A binder for this site on the plasmid stabilization protein from Sphaerotilaceae faced a mixed chemical problem: the surface combined basic and acidic helical side chains with nonpolar groups from both helix and strand. Nothing was measured in the laboratory; every structure and outcome was a computer prediction.

Target sequence: MQVRLLTEASADLDSIAEYIGQNNPRRARSFIHELRQKIFGLSTMAASFRVVPRYAASELRRRVHDPYQIFYIADVELGVVHVVRVLHSARDTDPLLVRYE

Starting minibinder sequence: NRLLSVEEIKQAFADVIAFLAKVGTGDVPLMLRFDDLLQAIIDRADATKDKKDRKELMRMLKHGMKIENSVFAGLLEVGQKGKYQKEYAARQ

In silico complex, binder last:
């Protein structure tokens, strides 16, 4: 399947890199690479992670890369995975993901 | 790879930006050049004791990482992601 980042997910990656990079530039680079590999891996693993029950109407799924969560929707008919957000697990997702309810 | 001077890094950064303008996002050689550039910035920053020079290098790194993320989004869209990951893994 083809993987695409929504604009908000791309901005999330920029914010994560900046946050880690303030005090640990080497770790920011390695961590972002790990996230990219897990995002890319959704091209063959889109059905491997559970639908989040609260967002079942949108079929929103979550792949964990601790302490972050990669939120995505798979369109199997079009062969596209949309990565919608990449959020720290400690954040309150309610206001950030309300449109997927 | 040898340790680049601050001036060499500034030139390498300009060269990578010119290459981006030529090939656009979604180019595997471009992404690999960004990986090398950002590593060279970090290596020079670690070796630099001058606070002003380290601050400038860290600003360049922040800017470069943001541009690199845009190039990665382009790699996903053009279906070159597998080629990049294979080349990156081979360099580790």
């Amino acid at each position: 399947m083809q993987v695409r980042l929504l604009t908000e997910a791309s901005a999330d990656l920029d914010s994560i890199a900046e946050y880690i990079g303030q005090n640990n530039p080497r770790r920011a680079r390695s961590f972002i690479h790990e996230l990219r590999q897990k995002i890319f891996g959704l091209s063959t693993m889109a059905a491997s992670f559970r639908v989040v029950p609260r967002y079942a109407a949108s079929e929103l799924r979550r792949r964990v890369h601790d302490p972050y969560q990669i939120f995505y929707i798979a369109d199997v008919e079009l062969g596209v995975v949309h990565v919608v957000r990449v959020l720290h697990s400690a954040r309150d997702t309610d206001p950030l993901l309300v449109r997927y309810e | 790879n040898r340790l680049l001077s601050v001036e060499e890094i500034k030139q390498a950064f300009a060269d990578v930006i010119a290459f981006l303008a030529k090939v656009g996002t979604g180019d595997v050689p471009l992404m690999l050049r960004f990986d090398d550039l950002l590593q060279a910035i970090i290596d020079r920053a670690d070796a630099t004791k001058d606070k002003k020079d380290r601050k400038e290098l860290m600003r360049m790194l922040k800017h470069g990482m943001k541009i690199e993320n845009s190039v990665f989004a382009g790699l996903l869209e053009v279906g070159q992601k597998g080629k990049y990951q294979k080349e990156y893994a081979a360099r580790q």

Each design was made from, and compared with, the best one so far, termed the working design. Target residues are always identified as such, and all others belong to the binder.

Design 1 introduced Phe72Arg in helix 3, where the phenylalanine had rested against target Leu5 and Arg36. The substitution was annotated as strongly reducing predicted affinity. The binder shifted, leaving Arg72 against target His33 and near target Arg29, and Met65, Lys66 and Glu68 lost packing contacts. Removal of the ring and repulsion between positive charges probably both contributed.

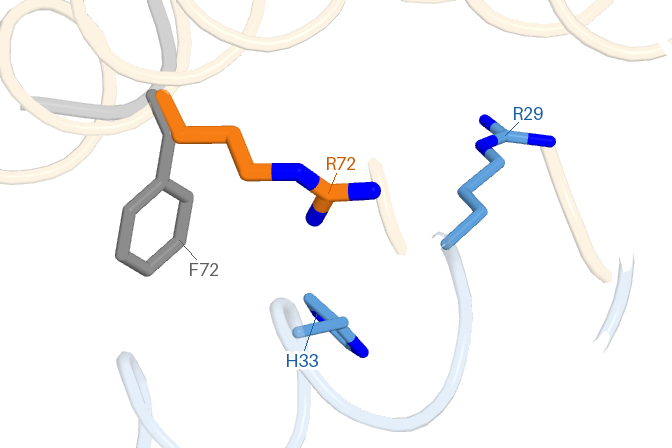
Phe72Arg with the old binder laid onto the new pose, showing the old side chain in gray, the new one in orange, and target Arg29 and His33 in blue. Only one of the repeated predictions is pictured each time, with dashes for its possible hydrogen bonds; a bond that most other predictions lack is treated as absent in the text.

Design 2 carried Val23Ile in helix 1, at a position with no persistent target contact. With this substitution, the target was expected to find the binder a looser partner. Ile23 also stayed off the target, while Phe72 and Tyr84 gained contact with target Phe40. These contacts did not explain the loss.

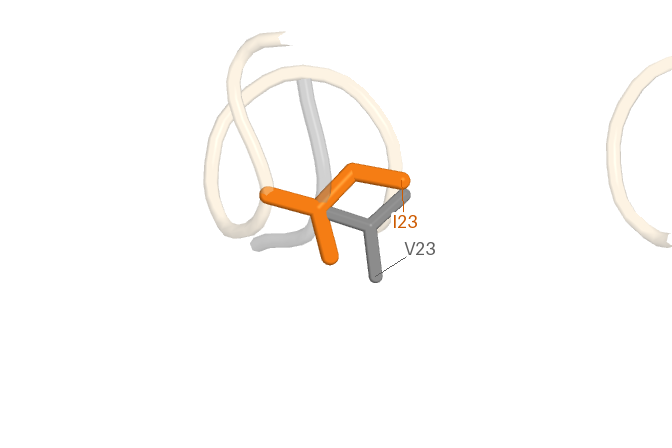
Val23Ile, with no target residue near enough to be drawn.

Design 3 made the substitution Gln85Leu in helix 4, where the glutamine had touched target Phe40. The model estimated that it diminished binding. Leucine kept that contact and added target Gln37, while Met65 separated from target Arg29. The added packing evidently brought no net benefit, but the cause of the decline was unclear.

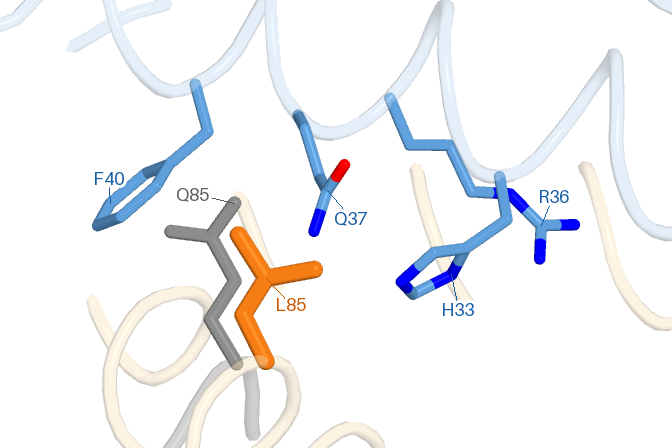
Gln85Leu with target His33, Arg36, Gln37 and Phe40.

Design 4, Phe72Leu, replaced the ring lying against target Leu5 and Arg36. Compared with the working design, its predicted binding was judged far worse. Leucine retained target Arg36 but not target Leu5; elsewhere, Met65 gained target Ala28 and Lys66 lost target Asp14. Nonpolar character alone seemed insufficient without the reach of the ring.

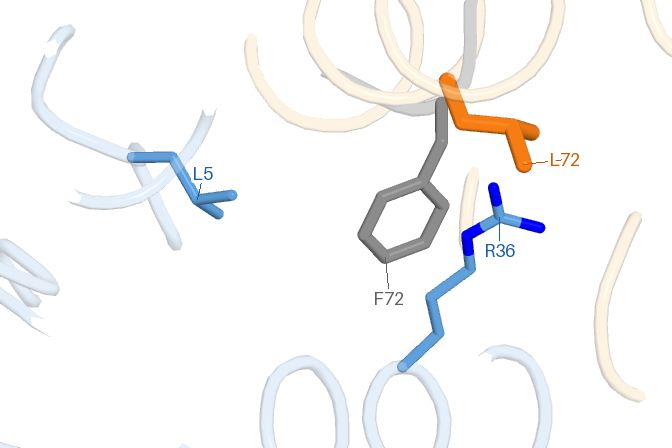
Phe72Leu with target Leu5 and Arg36.

Design 5 introduced Lys81Arg in helix 4, where the lysine had lain against target Phe40. Against the working design, it was predicted to lose on binding. Arginine preserved that contact and donated a hydrogen bond to the backbone of target Arg36. The bond may not have repaid the cost of drawing a charged group out of water beside a basic residue.

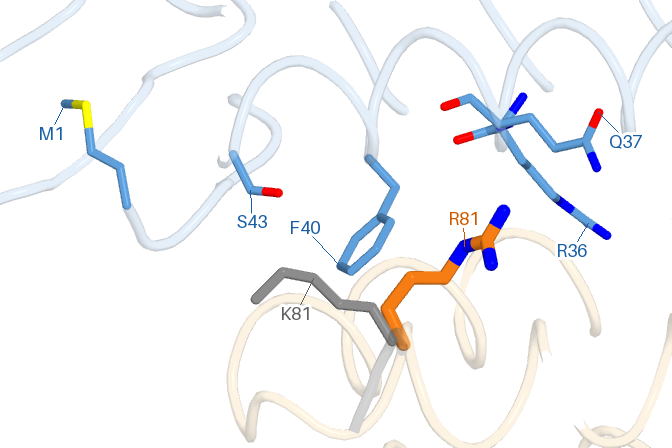
Lys81Arg with target Arg36, Gln37 and Phe40.

Design 6 combined Gln39Tyr in helix 2 with Leu61Phe in helix 3. The glutamine had only grazed target Arg26, and the leucine had contacted target Pro25. The computed verdict on the pair was stabilizing for binding, and both entered the working design. Both rings met target Arg29 as Ile42 and Met65 left it, Phe61 retained target Pro25, and Asp35 gained a hydrogen bond to target His33. Aromatic faces plausibly suited the long, flat-ended arginine, although neither substitution could be credited alone.

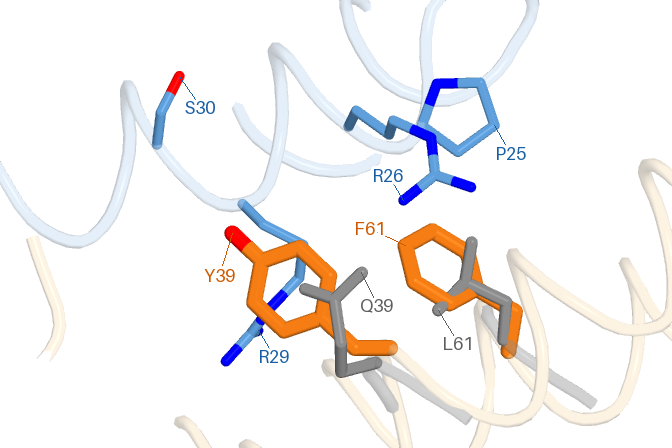
Gln39Tyr and Leu61Phe with target Pro25, Arg26, Arg29 and Ser30.

Design 7 carried Glu68Ser in helix 3. The glutamate had formed salt bridges with target Arg29 and Arg36 and packed against the latter. The prediction was annotated as affinity-neutral, and the substitution was not kept. Serine hydrogen-bonded to target Arg36, and Ile42, Phe61 and Met65 gained packing around target Ala28 and Arg29, though Asp35 lost its hydrogen bond. The gains may have offset the missing salt bridges.

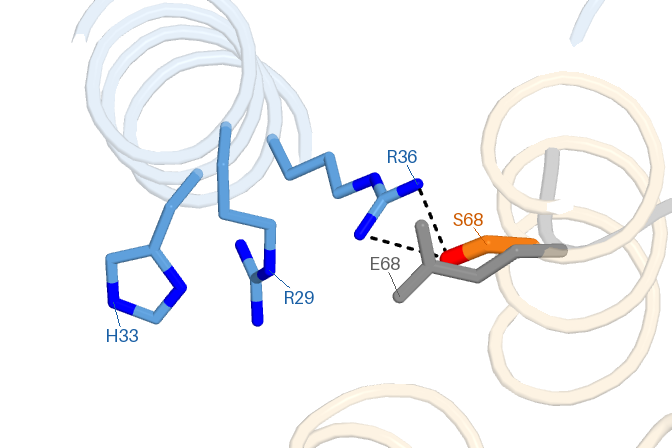
Glu68Ser with target Arg29, His33 and Arg36.

Design 8 placed Ala89Tyr in helix 4, where alanine had made no lasting target contact. The target was expected to find this binder an essentially unchanged partner, and alanine was retained. Tyrosine hydrogen-bonded to target Gln37, and Met31 and Met65 added packing. A bond at the edge of the interface may have been worth little more than the bonds to water it replaced.

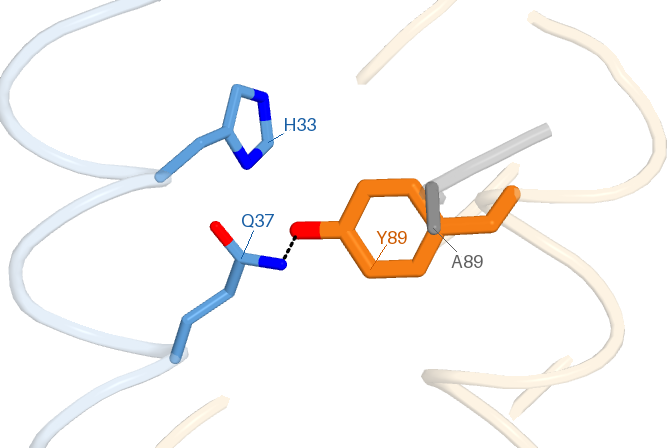
Ala89Tyr with target His33 and Gln37.

Design 9 introduced Phe72Gln, removing a ring that by then touched target Leu5, Arg36, Ile39 and Phe40. By the model's estimate, binding was diminished. Glutamine kept only target Arg36. Loss of the nonpolar contacts probably outweighed both extra packing by Met65 and a new salt bridge from Glu77 to target Arg4.

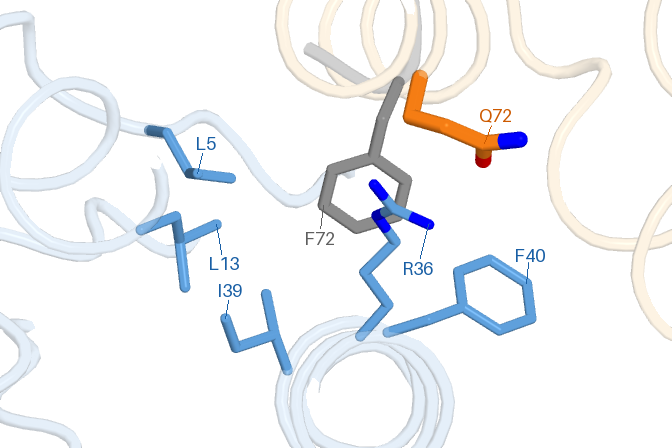
Phe72Gln with target Leu5, Leu13, Arg36, Ile39 and Phe40.

Design 10 carried Asp35Leu in helix 2, where aspartate had made a salt bridge to target Arg29 and a hydrogen bond to target His33. When it was assessed against the working design, its modelled binding was judged worse. Leucine merely brushed target Arg29, although Met65 gained target Ala28. The position appeared to need the polar interactions of the carboxylate, which a hydrocarbon of similar shape could not supply.

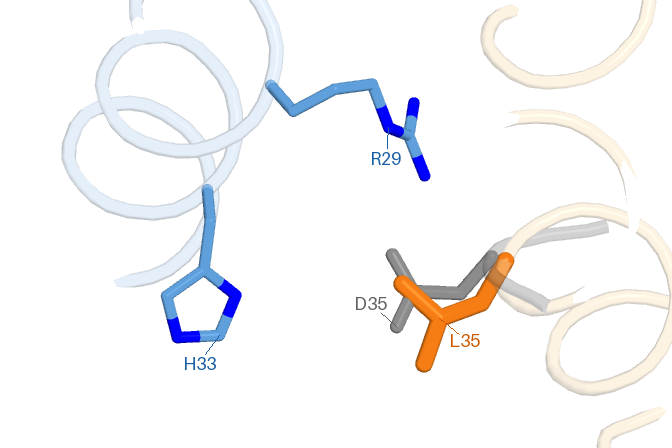
Asp35Leu with target Arg29 and His33.

Design 11, Lys81Tyr, replaced the lysine beside target Phe40. Against the working design, it was predicted to win on binding, and it was carried forward. Tyrosine also packed against target Phe40, Phe72 gained target Leu13, and Met65 exchanged target Ala17 for target Arg29 and Ile32. A neutral ring probably suited the target phenylalanine better than lysine or arginine had, and the adjustments elsewhere may have helped.

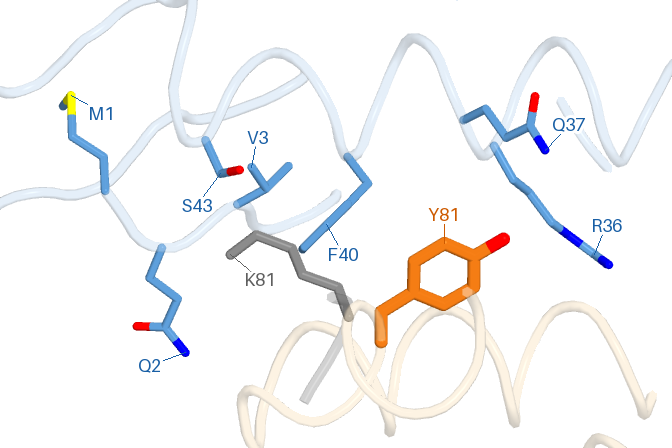
Lys81Tyr with target Val3, Arg36, Gln37 and Phe40.

Design 12 paired Tyr39Glu with Tyr84Phe. Tyr39 had leaned on target Arg29, while Tyr84 in helix 4 had scarcely reached target His33. The computed verdict was neutral for binding, and neither substitution was adopted. Glu39 kept the packing and added a salt bridge to target Arg29, while Phe84 remained marginal. Leu38, Phe61 and Glu68 lost their interactions with that arginine, suggesting an exchange of partners without net gain.

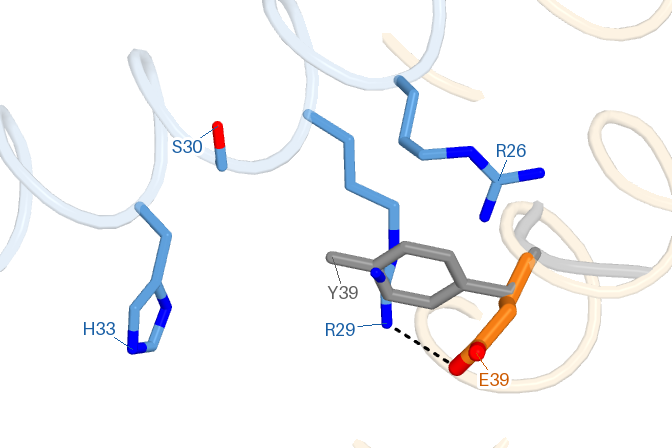
Tyr39Glu with target Arg26, Arg29, Ser30 and His33.

Design 13 combined Glu68Arg and Asn69Leu in helix 3. Glu68 had paired with target Arg29 and Arg36; Asn69 had touched target Leu13 and hydrogen-bonded to target Asp14 and the backbone of target Ser10. The pair was annotated as sharply reducing predicted affinity. The binder could not be placed reliably, so no new contacts were assigned. Charge repulsion and lost hydrogen bonds were both plausible causes, but could not be separated.

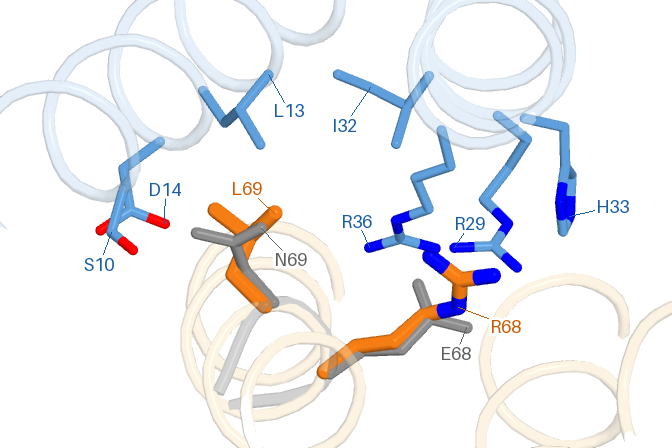
Glu68Arg and Asn69Leu laid onto the earlier design's pose, with target Ser10, Leu13, Asp14, Arg29 and Arg36.

Design 14 applied Phe72Leu to the updated working design, in which the ring contacted target Leu5, Leu13, Arg36 and Ile39. So altered, the binder was expected to be a looser partner for the target. Leucine held only target Arg36, and Leu76 and Gln85 lost target Phe40, although Tyr88 gained a hydrogen bond to target His33. As in design 4, the smaller side chain apparently could not span the nonpolar patch.

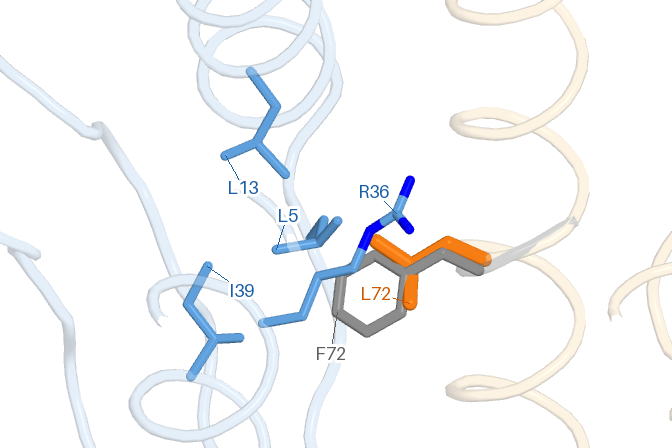
Phe72Leu with target Leu5, Leu13, Arg36 and Ile39.

Design 15, Lys66Glu, reversed the charge of a helix 3 residue that had lain against target Asp14. The model estimated little change in binding, and lysine was kept. Glutamate maintained the contact, Asn69 gained a hydrogen bond to target Ser10, and Lys62 lost its salt bridge to target Glu18. Lys66 had formed no salt bridge itself, which may explain the tolerance.

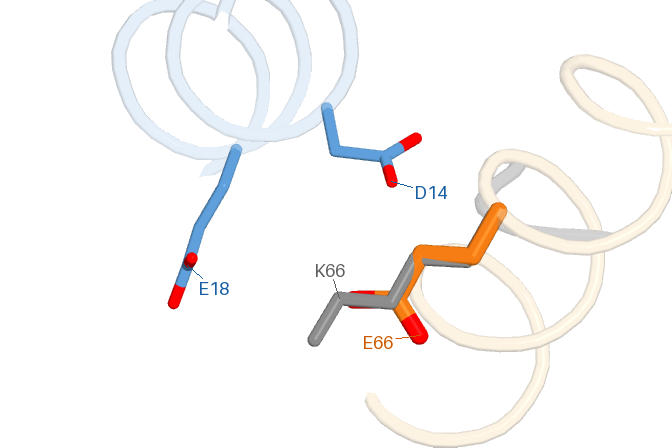
Lys66Glu with target Asp14 and Glu18.

Design 16 introduced Tyr88Lys in helix 4, where the ring had rested on target His33. Set beside the working design, its predicted binding was judged about equivalent, and it was not retained. Lysine hydrogen-bonded to the same histidine, so one modest interaction seemingly replaced another.

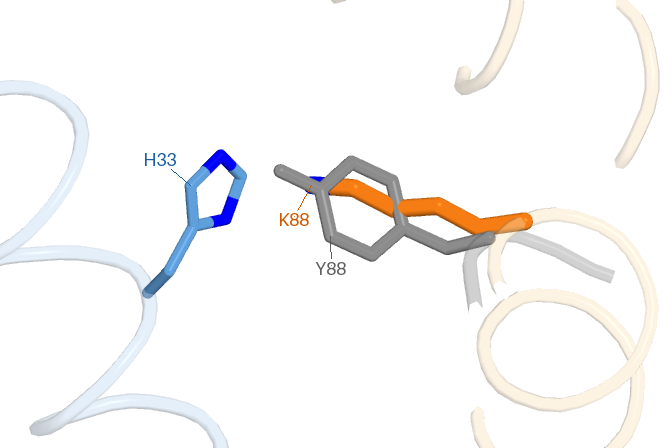
Tyr88Lys with target His33.

Design 17 carried Leu76Phe in helix 3, where leucine had nestled against target Val3, Leu5 and Phe40. Against the working design, a loss in binding was predicted. Phenylalanine kept these contacts and added target Ile39, but Asn69 and Phe72 lost target Leu13, and Met65 traded target Ile32 for target Ala17. The larger side chain may have disturbed the seating of the helix.

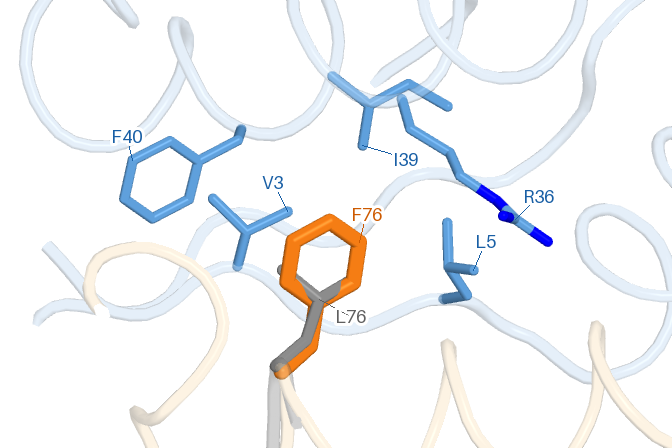
Leu76Phe with target Val3, Leu5, Ile39 and Phe40.

Design 18, Asn69Trp, replaced the amide that had touched target Leu13 and bonded to target Asp14 and the backbone of target Ser10. The computed verdict was strongly destabilizing for binding. Tryptophan lay against target Leu13, Ile32 and Arg36 without those hydrogen bonds, and Phe72 lost target Leu13. Bulk apparently could not replace a compact polar group, consistent with design 13.

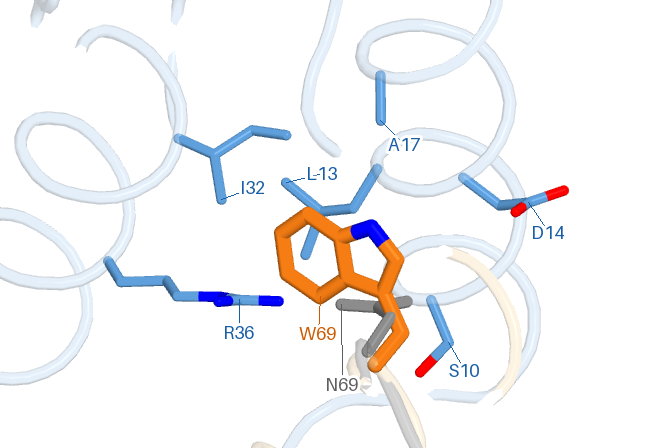
Asn69Trp with target Ser10, Leu13, Asp14, Ile32 and Arg36.

Design 19 introduced Gln85Phe, replacing the glutamine next to target Phe40. The prediction was annotated as affinity-neutral, and glutamine was kept. The ring contacted target Gln37 instead, and Met65 lost target Ile32. Together with design 3, this suggested that greater hydrophobicity offered nothing here, although the contacts did not explain why leucine had been less well tolerated.

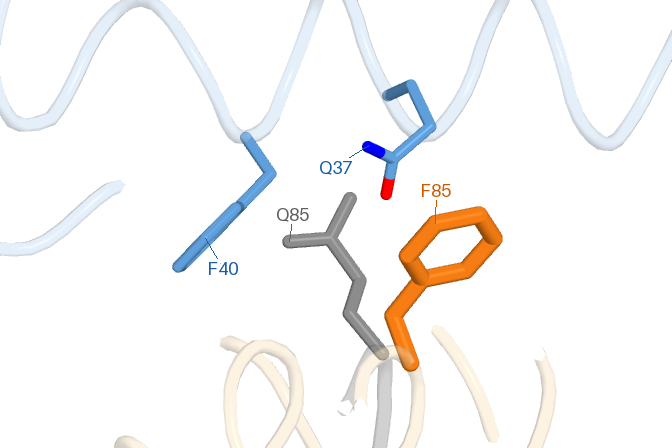
Gln85Phe with target Gln37 and Phe40.

The best overall was design 11, which carried Gln39Tyr, Leu61Phe and Lys81Tyr. Its predicted binding was far better than that of the starting design, and its interface was modelled with confidence.

Final sequence: NRLLSVEEIKQAFADVIAFLAKVGTGDVPLMLRFDDLLYAIIDRADATKDKKDRKELMRMFKHGMKIENSVFAGLLEVGQYGKYQKEYAARQ

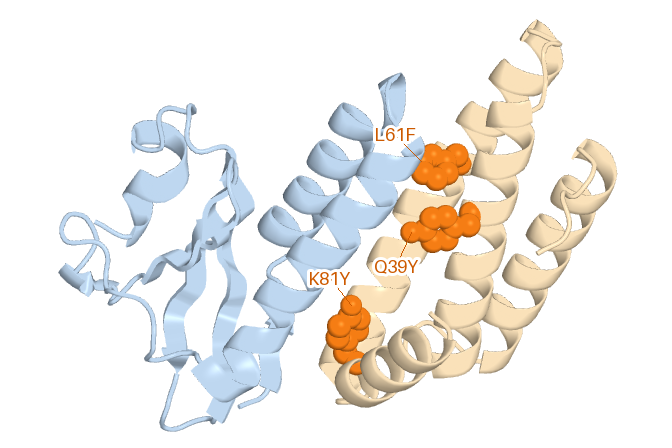
The whole final complex, with the target in pale blue, the binder in pale orange, and the side chains introduced by Gln39Tyr, Leu61Phe and Lys81Tyr as orange spheres.

On the nonpolar patch formed by target Val3, Leu5, Leu13, Ile39 and Phe40, the predictions favored phenylalanine at binder position 72, leucine at 76 and tyrosine at 81. Around target Pro25 and Arg29, they favored aromatic residues at 39 and 61, introduced only as a pair, although glutamate at 39 was tolerated alongside Tyr84Phe. The preferred polar anchors were a carboxylate at 35, facing target Arg29 and His33, and a small hydrogen-bonding amide at 69, facing target Ser10 and Asp14. Asp43 and Asp46 also paired with target Arg26 but were never varied. Positions 66, 88 and 89 each accepted the substitution tried, as 68 accepted serine, without predicted gain.

The predictions argued against smaller or polar residues at 72, extra bulk at 76, positive charge at 81, nonpolar replacements at 35 or 69, and arginine at 68 combined with leucine at 69. Leucine at 85 and isoleucine at 23 were also disfavored, for unclear reasons. Overall, they favored keeping the polar anchors intact and placing aromatic rings where these did not unseat the neighboring packing.